# Design review: an antibody Fv against a DUF4325 protein

The target was a DUF4325 domain-containing protein from Hyphomicrobiales, possibly a single domain of the full protein. Its site was an arginine-rich loop and the helical surface beside it.

Target sequence: MRTLSIATDFSRYPGPRYRRNGEFSGQAFREEKLIPALKEVQASGEVLIVILDDVAGYGSSFLEEAFGGLIREGFSEADLKRHLRIEAHTSRFKHHKKRAETYVADAAARSLLPKP

Starting Fv: VH: EVQLVESGGGLVQPGGSLRLSCAASGFTFKKSYMNWVRQAPGKGLEWVGEIAVSSYSYTTHYAESVKGRFTISRDDSKNSLYLQMNSLKTEDTAVYYCARAGIYYDPGSGYYKYNKPWGQGTTVTVSS VL: DIVMTQTPLSLSVTPGQPASISCKSSQSSYDGRTPLDINWVLQKPGQSPQRLIYETSNRLSGVPDRFSGSGSGTDFTLKISRVEAEDVGVYYCMQDNDLMTFGQGTKLEIK

Every structure and effect on binding described here came from computation, not experiment. Numbering is sequential along each chain. Binder residues are labelled heavy or light, and unlabelled residues belong to the target.

At the start, the heavy chain met the target loop at Tyr13, Pro14, Pro16 and Arg19 through Asn21. The light chain shared that loop, notably at Arg17 and Tyr18, and reached the helical residues Ser61, Glu64 and Arg72. Each variant was made from the best design so far, called the parent, and compared with it.

## CDR-H3 and CDR-L1 along the target loop

Given heavy T28V, heavy Y112K and light D37E, the model expected greatly diminished binding. In the parent, heavy Tyr112 hydrogen-bonded to the Pro14 backbone and light Asp37 formed a salt bridge with Arg17, while heavy Thr28 had no lasting contact. The variant could not be placed reliably. Losing the tyrosine or lengthening the acid may have spoiled the fit, but their effects could not be separated.

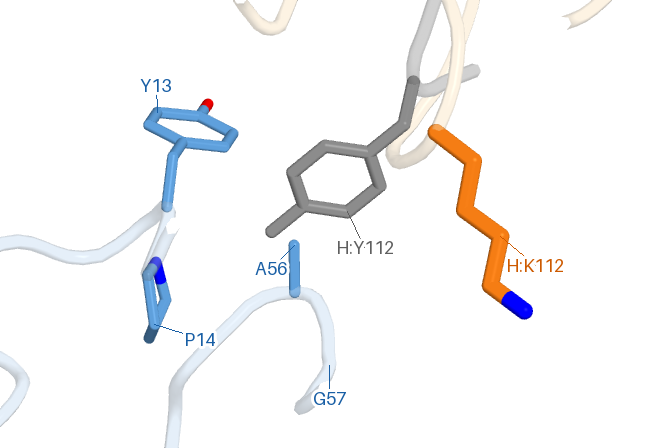
Heavy Y112K is shown near target Tyr13 and Pro14, with the old side chain gray, the new one orange and the target's residues blue. Dashes in these pictures mark polar contacts in a single prediction; the text counts only contacts that most of the models share.

Heavy I103L and light T34W were assessed together, and the predicted verdict was a large loss. Heavy Ile103 had rested against Pro16 and paired backbones with Asn21. Light Thr34 had lain against Arg17 and Arg72, hydrogen-bonding to the latter. No dependable pose emerged. Both substitutions removed a β-branched side chain, and tryptophan may have been too bulky beside the arginines.

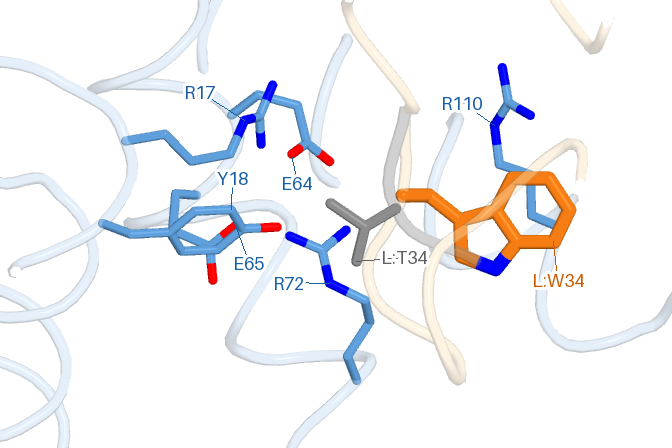
Light T34W is shown with target Arg17, Tyr18, Glu64 and Arg72.

For heavy Y105R, light T34Y and light L99T, the computed call was worse. Heavy Arg105 kept the tyrosine's contact with Tyr13 and exchanged Ala56 for a hydrogen bond to the Pro14 backbone. Light Tyr34 still touched Arg72 but lost the hydrogen bond and the Arg17 contact, while light residue 99 only grazed Arg20 in either form. Light Tyr30, Pro35 and Asp37 also lost contacts, suggesting that CDR-L1 sat less snugly.

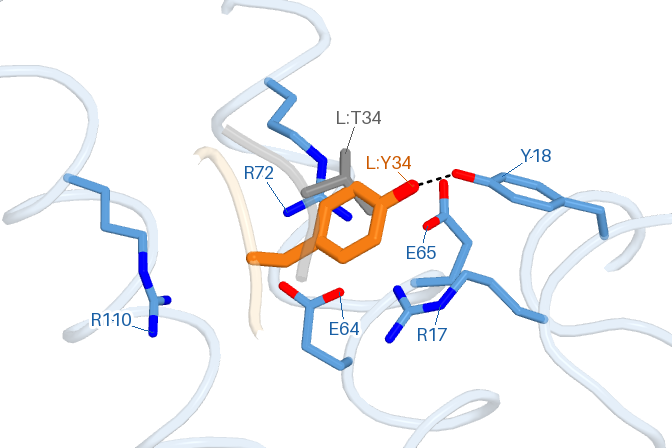
Light T34Y is shown with target Arg17, Tyr18, Glu64 and Arg72.

## The heavy chain at Arg19 and Arg20

Carrying heavy Y33E, Y56D and Y105M, the binder formed a predicted interaction that roughly matched the parent's. Heavy residue 33 went from lying against Arg19 and Arg20 to brushing Arg20, and heavy residue 56 lost its packing and hydrogen bond with Arg19. Neither new acid formed a salt bridge. The pose shifted, with heavy Met105 leaving Tyr13 and Ala56 for Phe24, and heavy Tyr112 leaving Pro14 for Pro16 and the Glu23 backbone. Gains may have offset losses, and the parent was retained.

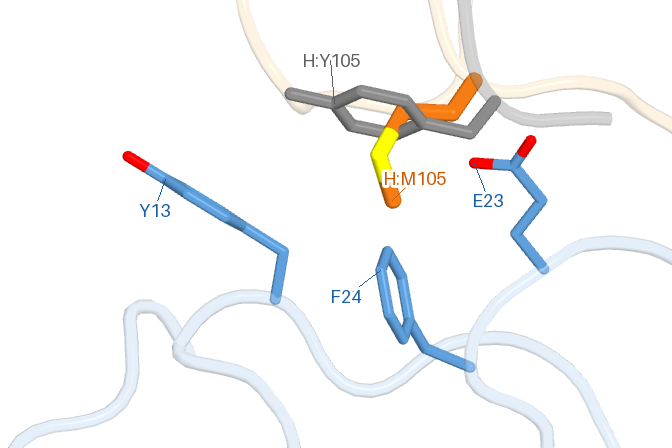
Heavy Y105M is shown with target Tyr13, Glu23 and Phe24, the old binder laid onto the new pose.

After heavy Y33F, heavy Y56L and light D37Q, predicted affinity was sharply reduced. The substitutions removed both tyrosine hydroxyls near Arg19 and neutralized the acid paired with Arg17. The lost charge was a plausible cause, although the variant gave no trustworthy structure in which to check it.

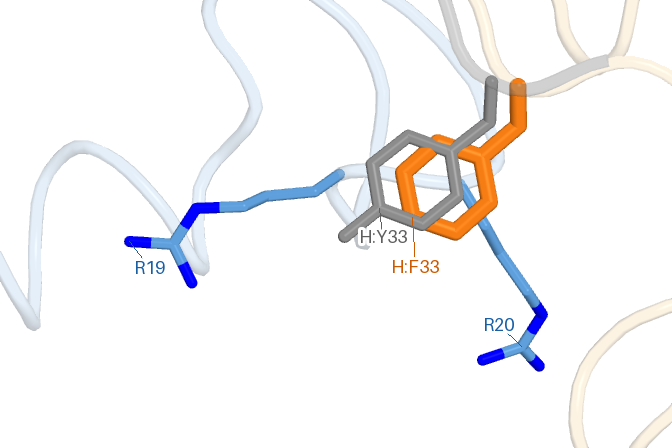
Heavy Y33F is shown with target Arg19 and Arg20.

## The light chain beside the helices

What light R33W, E55L and N97I did to modelled binding was reduce it greatly. In the parent, light Arg33 lay against Arg72, light Glu55 against Ser61, and light Asn97 against Tyr18, with a backbone hydrogen bond to Arg20. The variant's placement was uncertain. Hydrophobic replacements may have suited this largely polar surface poorly.

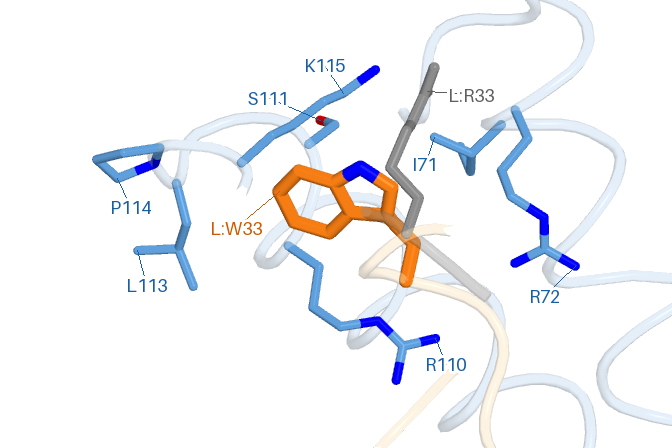
Light R33W is shown with target Arg72, Arg110 and Lys115.

Given heavy Y56W and light P35E, the model expected diminished binding. Heavy Trp56 stayed against Arg19 but lacked the tyrosine's hydrogen bond. Light Glu35 gave up the proline's contact with Glu64 and only skimmed Arg17, while light Tyr30 and Asp37 also lost contacts. Removing proline may have loosened CDR-L1, and Glu64 may have repelled the new acid.

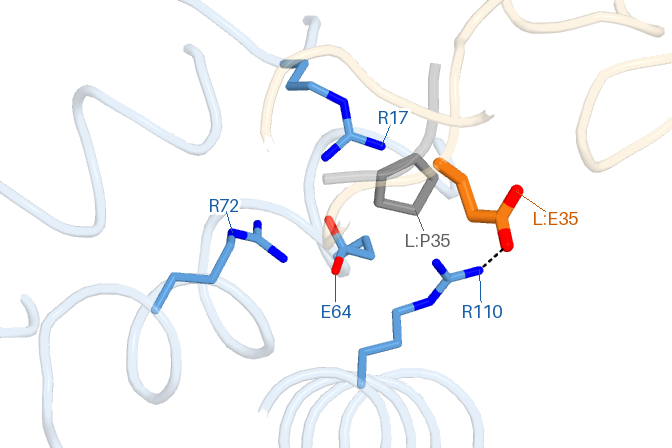
Light P35E is shown with target Arg17, Glu64 and Arg72.

Light R33G and D96H were assessed next, and the predicted verdict was a gain. Light Arg33 had touched Arg72 with its charge close to Lys115. Glycine removed that likely repulsion and made a backbone hydrogen bond to Arg110. Light His96 traded the aspartate's hydrogen bond to Asn21 for a backbone one to Arg20, and heavy Tyr112 gained a bond to the Gly15 backbone. Either substitution could have been responsible, and both were carried forward.

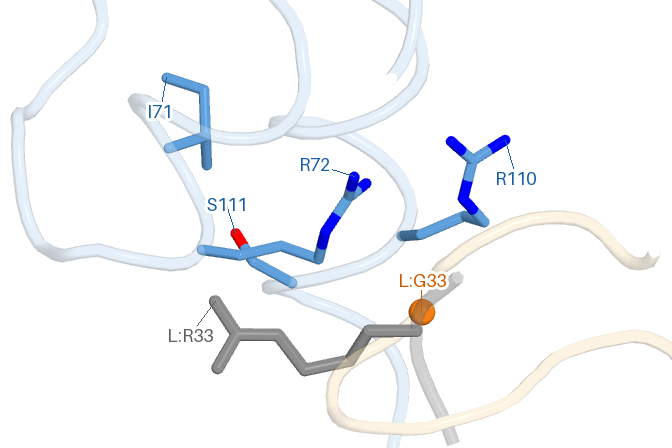
Light R33G is shown with target Ile71, Arg72 and Arg110.

For light T34E and E55L, the computed call was far worse than the new parent. There, light Thr34 held Arg17 and Arg72, while light Glu55 touched Pro16 and Ser61 and hydrogen-bonded to the Arg17 backbone. The variant had no reliable pose. A leucine side chain could not supply that bond, and offering the arginines an acid apparently did not compensate.

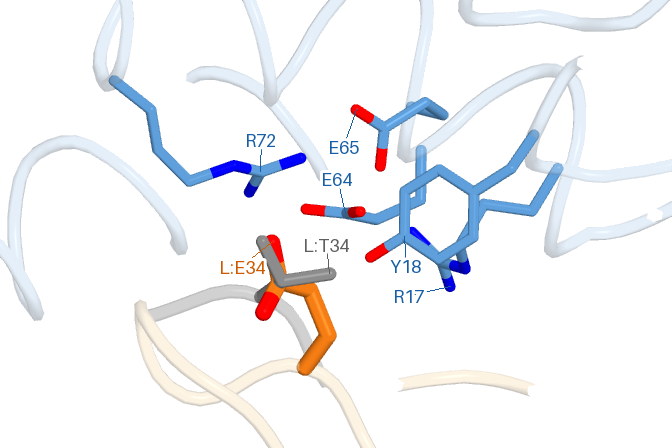
Light T34E is shown with target Arg17, Glu64, Glu65 and Arg72.

## The heavy-chain loops and CDR-L3

Carrying heavy K31S, Y105L and P107L, the binder formed a predicted interaction stronger than the parent's. Heavy Tyr105 had touched only Tyr13 in this parent, whereas leucine reached both Tyr13 and Phe24. Heavy residue 31 lost a marginal contact with Glu23, and heavy residue 107 had no persistent contact before or after. Hydrophobic packing against both rings was the likeliest explanation, though it was not isolated. All three substitutions were kept.

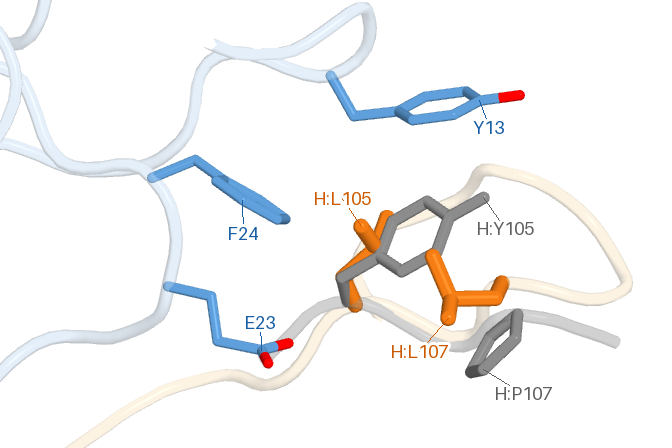
Heavy Y105L and P107L are shown with target Tyr13, Glu23 and Phe24.

After heavy S55K and light H96N, predicted affinity was improved. Heavy Ser55 had made no stable contact, but the longer, positive lysine formed a salt bridge with Glu32. Light Asn96 preserved the histidine's backbone hydrogen bond to Arg20. The new charge pair was therefore the more probable source of the gain, and both substitutions entered the parent.

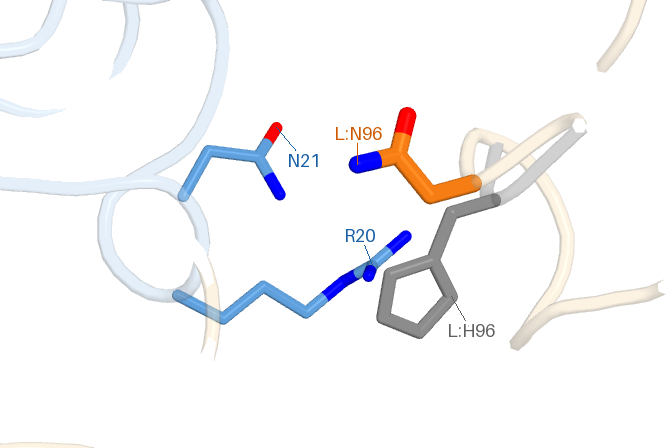
Light H96N is shown with target Arg20 and Asn21.

The effect of heavy Y56N and I103Y on modelled binding was a large reduction. Heavy Asn56 scarcely reached Arg19, which the tyrosine had both lain against and hydrogen-bonded. Heavy Tyr103 kept the isoleucine's contacts with Pro16 and Asn21, but heavy Leu105 lost Phe24 and heavy Tyr112 lost its bond to Gly15. The larger ring may have disturbed CDR-H3. New contacts, including a salt bridge from heavy Glu50 to Arg20, did not make up the difference.

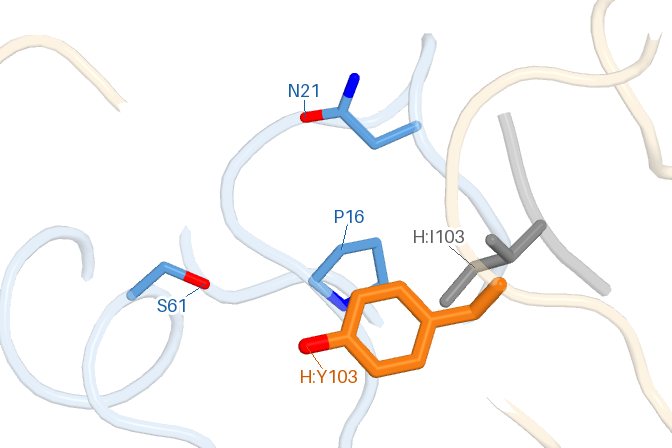
Heavy I103Y is shown with target Pro16, Asn21 and Ser61.

## CDR-L1 at Arg17 and Arg72

Given light D31E, G32D and T34M, the model expected greatly diminished binding. Light residues 31 and 32 lost their faint contacts with Arg72, and light Met34 lay against Tyr18 instead of holding both arginines. Light Asp37 also lost its packing with Arg17 and its hydrogen bond to Ser61, suggesting that the disturbance spread along the loop.

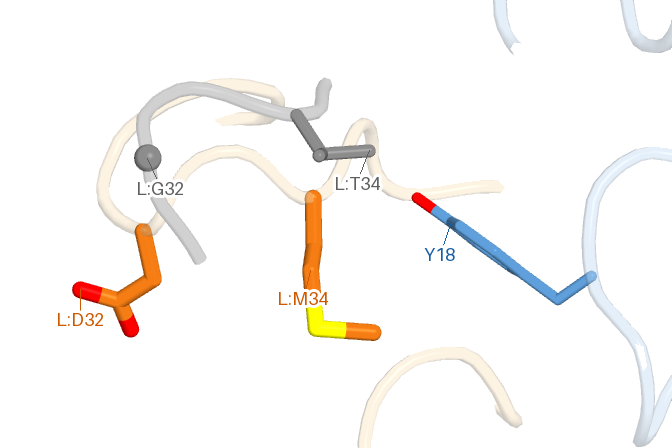
Light T34M and G32D are shown with target Tyr18, the old binder laid onto the new pose.

Heavy L105I and light P35M were assessed together, and the predicted verdict was a loss. Heavy Ile105 kept Tyr13 but not Phe24. In a shifted pose, light Met35 left Glu64 for Arg17 and Arg72 and made a backbone hydrogen bond to Tyr18. It appeared to displace light Thr34, which lost its contacts with both arginines.

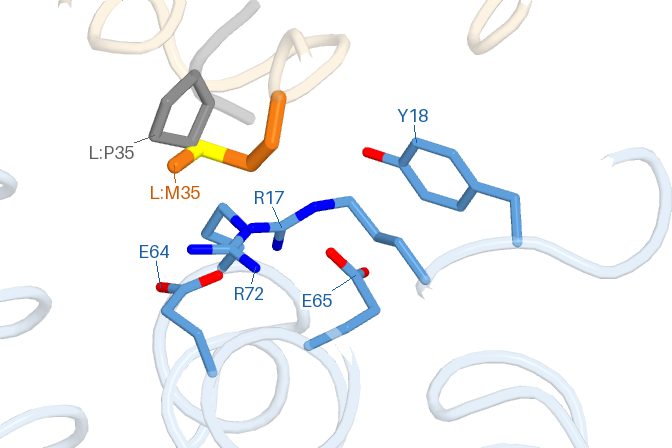
Light P35M is shown with target Arg17, Tyr18, Glu64 and Arg72, the old binder laid onto the new pose.

For heavy L105F, light Y30V and light T34G, the computed call was worse. Heavy Phe105 touched Tyr13 and Ala56, as the original tyrosine had, and missed Phe24. Light Val30 exchanged a glancing contact with Tyr18 for one with Lys115. Light Gly34 made a backbone hydrogen bond to Tyr18 but had no side chain for the arginines, and light Glu55 lost Pro16 and Arg17. Both chains may have contributed to the decline.

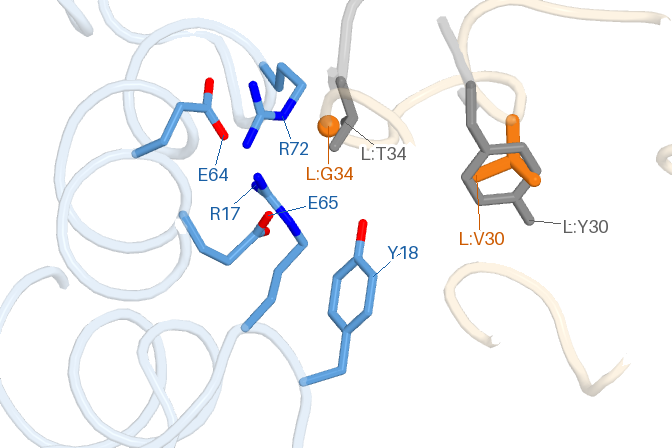
Light T34G and Y30V are shown with target Arg17, Tyr18 and Arg72.

## CDR-H3 from Tyr13 to Phe24

Carrying heavy I103L, L105N and Y112K, the binder formed a predicted interaction weaker than the parent's. Heavy Leu103 lost Pro16 and only brushed Asn21, and polar heavy Asn105 left both aromatic rings. Heavy Tyr112 had lain against Pro14 and Gly15 and hydrogen-bonded to the backbones of Tyr13, Gly15 and Glu23, but lysine kept none of this. The loss probably reflected CDR-H3 releasing much of the target loop.

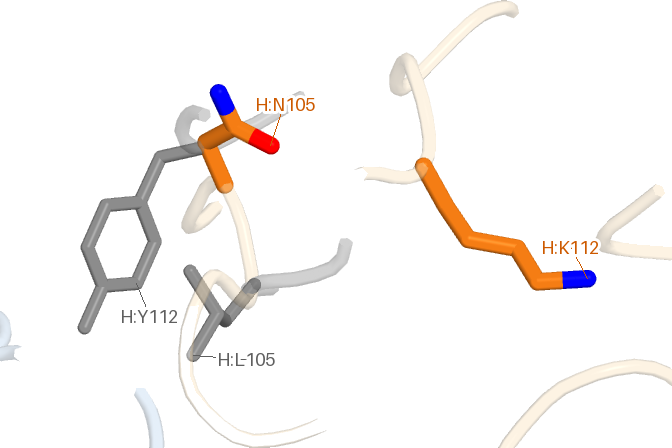
Heavy Y112K and L105N are shown with the old binder laid onto the new pose and no target residue close enough to draw.

## The whole interface

The best design carried heavy K31S, S55K, Y105L and P107L with light R33G and D96N, the last reached by way of histidine. Its interface was modelled with confidence, and its predicted binding was far better than that of the starting Fv.

Final Fv: VH: EVQLVESGGGLVQPGGSLRLSCAASGFTFKSSYMNWVRQAPGKGLEWVGEIAVSKYSYTTHYAESVKGRFTISRDDSKNSLYLQMNSLKTEDTAVYYCARAGIYLDLGSGYYKYNKPWGQGTTVTVSS VL: DIVMTQTPLSLSVTPGQPASISCKSSQSSYDGGTPLDINWVLQKPGQSPQRLIYETSNRLSGVPDRFSGSGSGTDFTLKISRVEAEDVGVYYCMQNNDLMTFGQGTKLEIK

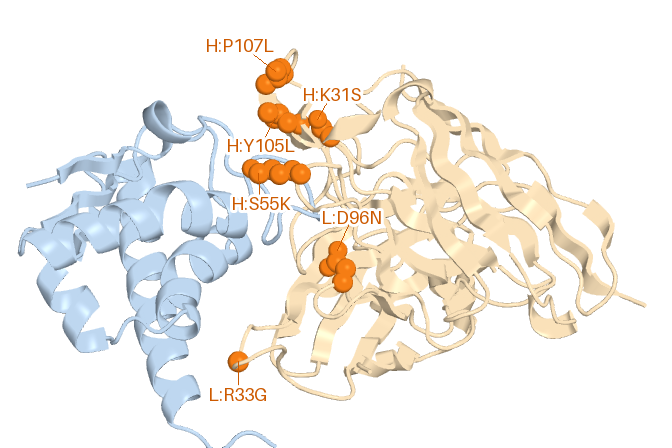
The final complex is shown with the target pale blue, the binder pale orange and the side chains that differ from the start as orange spheres.

Because every variant combined substitutions, the preferences at single positions remained inferences. On the heavy chain, the predictions favored isoleucine at 103 against Pro16, leucine at 105 spanning Tyr13 and Phe24, and tyrosine at 112 bonding to the loop backbone. They also favored lysine at heavy 55 opposite Glu32 and tyrosine at heavy 56 against Arg19, although one variant lost that tyrosine at no apparent net cost.

On the light chain, they favored a small, hydrogen-bonding threonine at 34 against Arg17 and Arg72, proline at 35 against Glu64, and aspartate at 37 and glutamate at 55 around Arg17 and Ser61. Glycine suited light 33 beside the target's basic residues, and asparagines at light 96 and 97 supplied backbone bonds to Arg20.

The predictions argued against a positive charge at light 33, any tested replacement of light Thr34 or Pro35, and loss of the light-chain acids near Arg17. They also disfavored lysine at heavy 112 and side chains at heavy 105 that missed Phe24. Although the site was rich in arginine, no variant that added an acid improved predicted binding.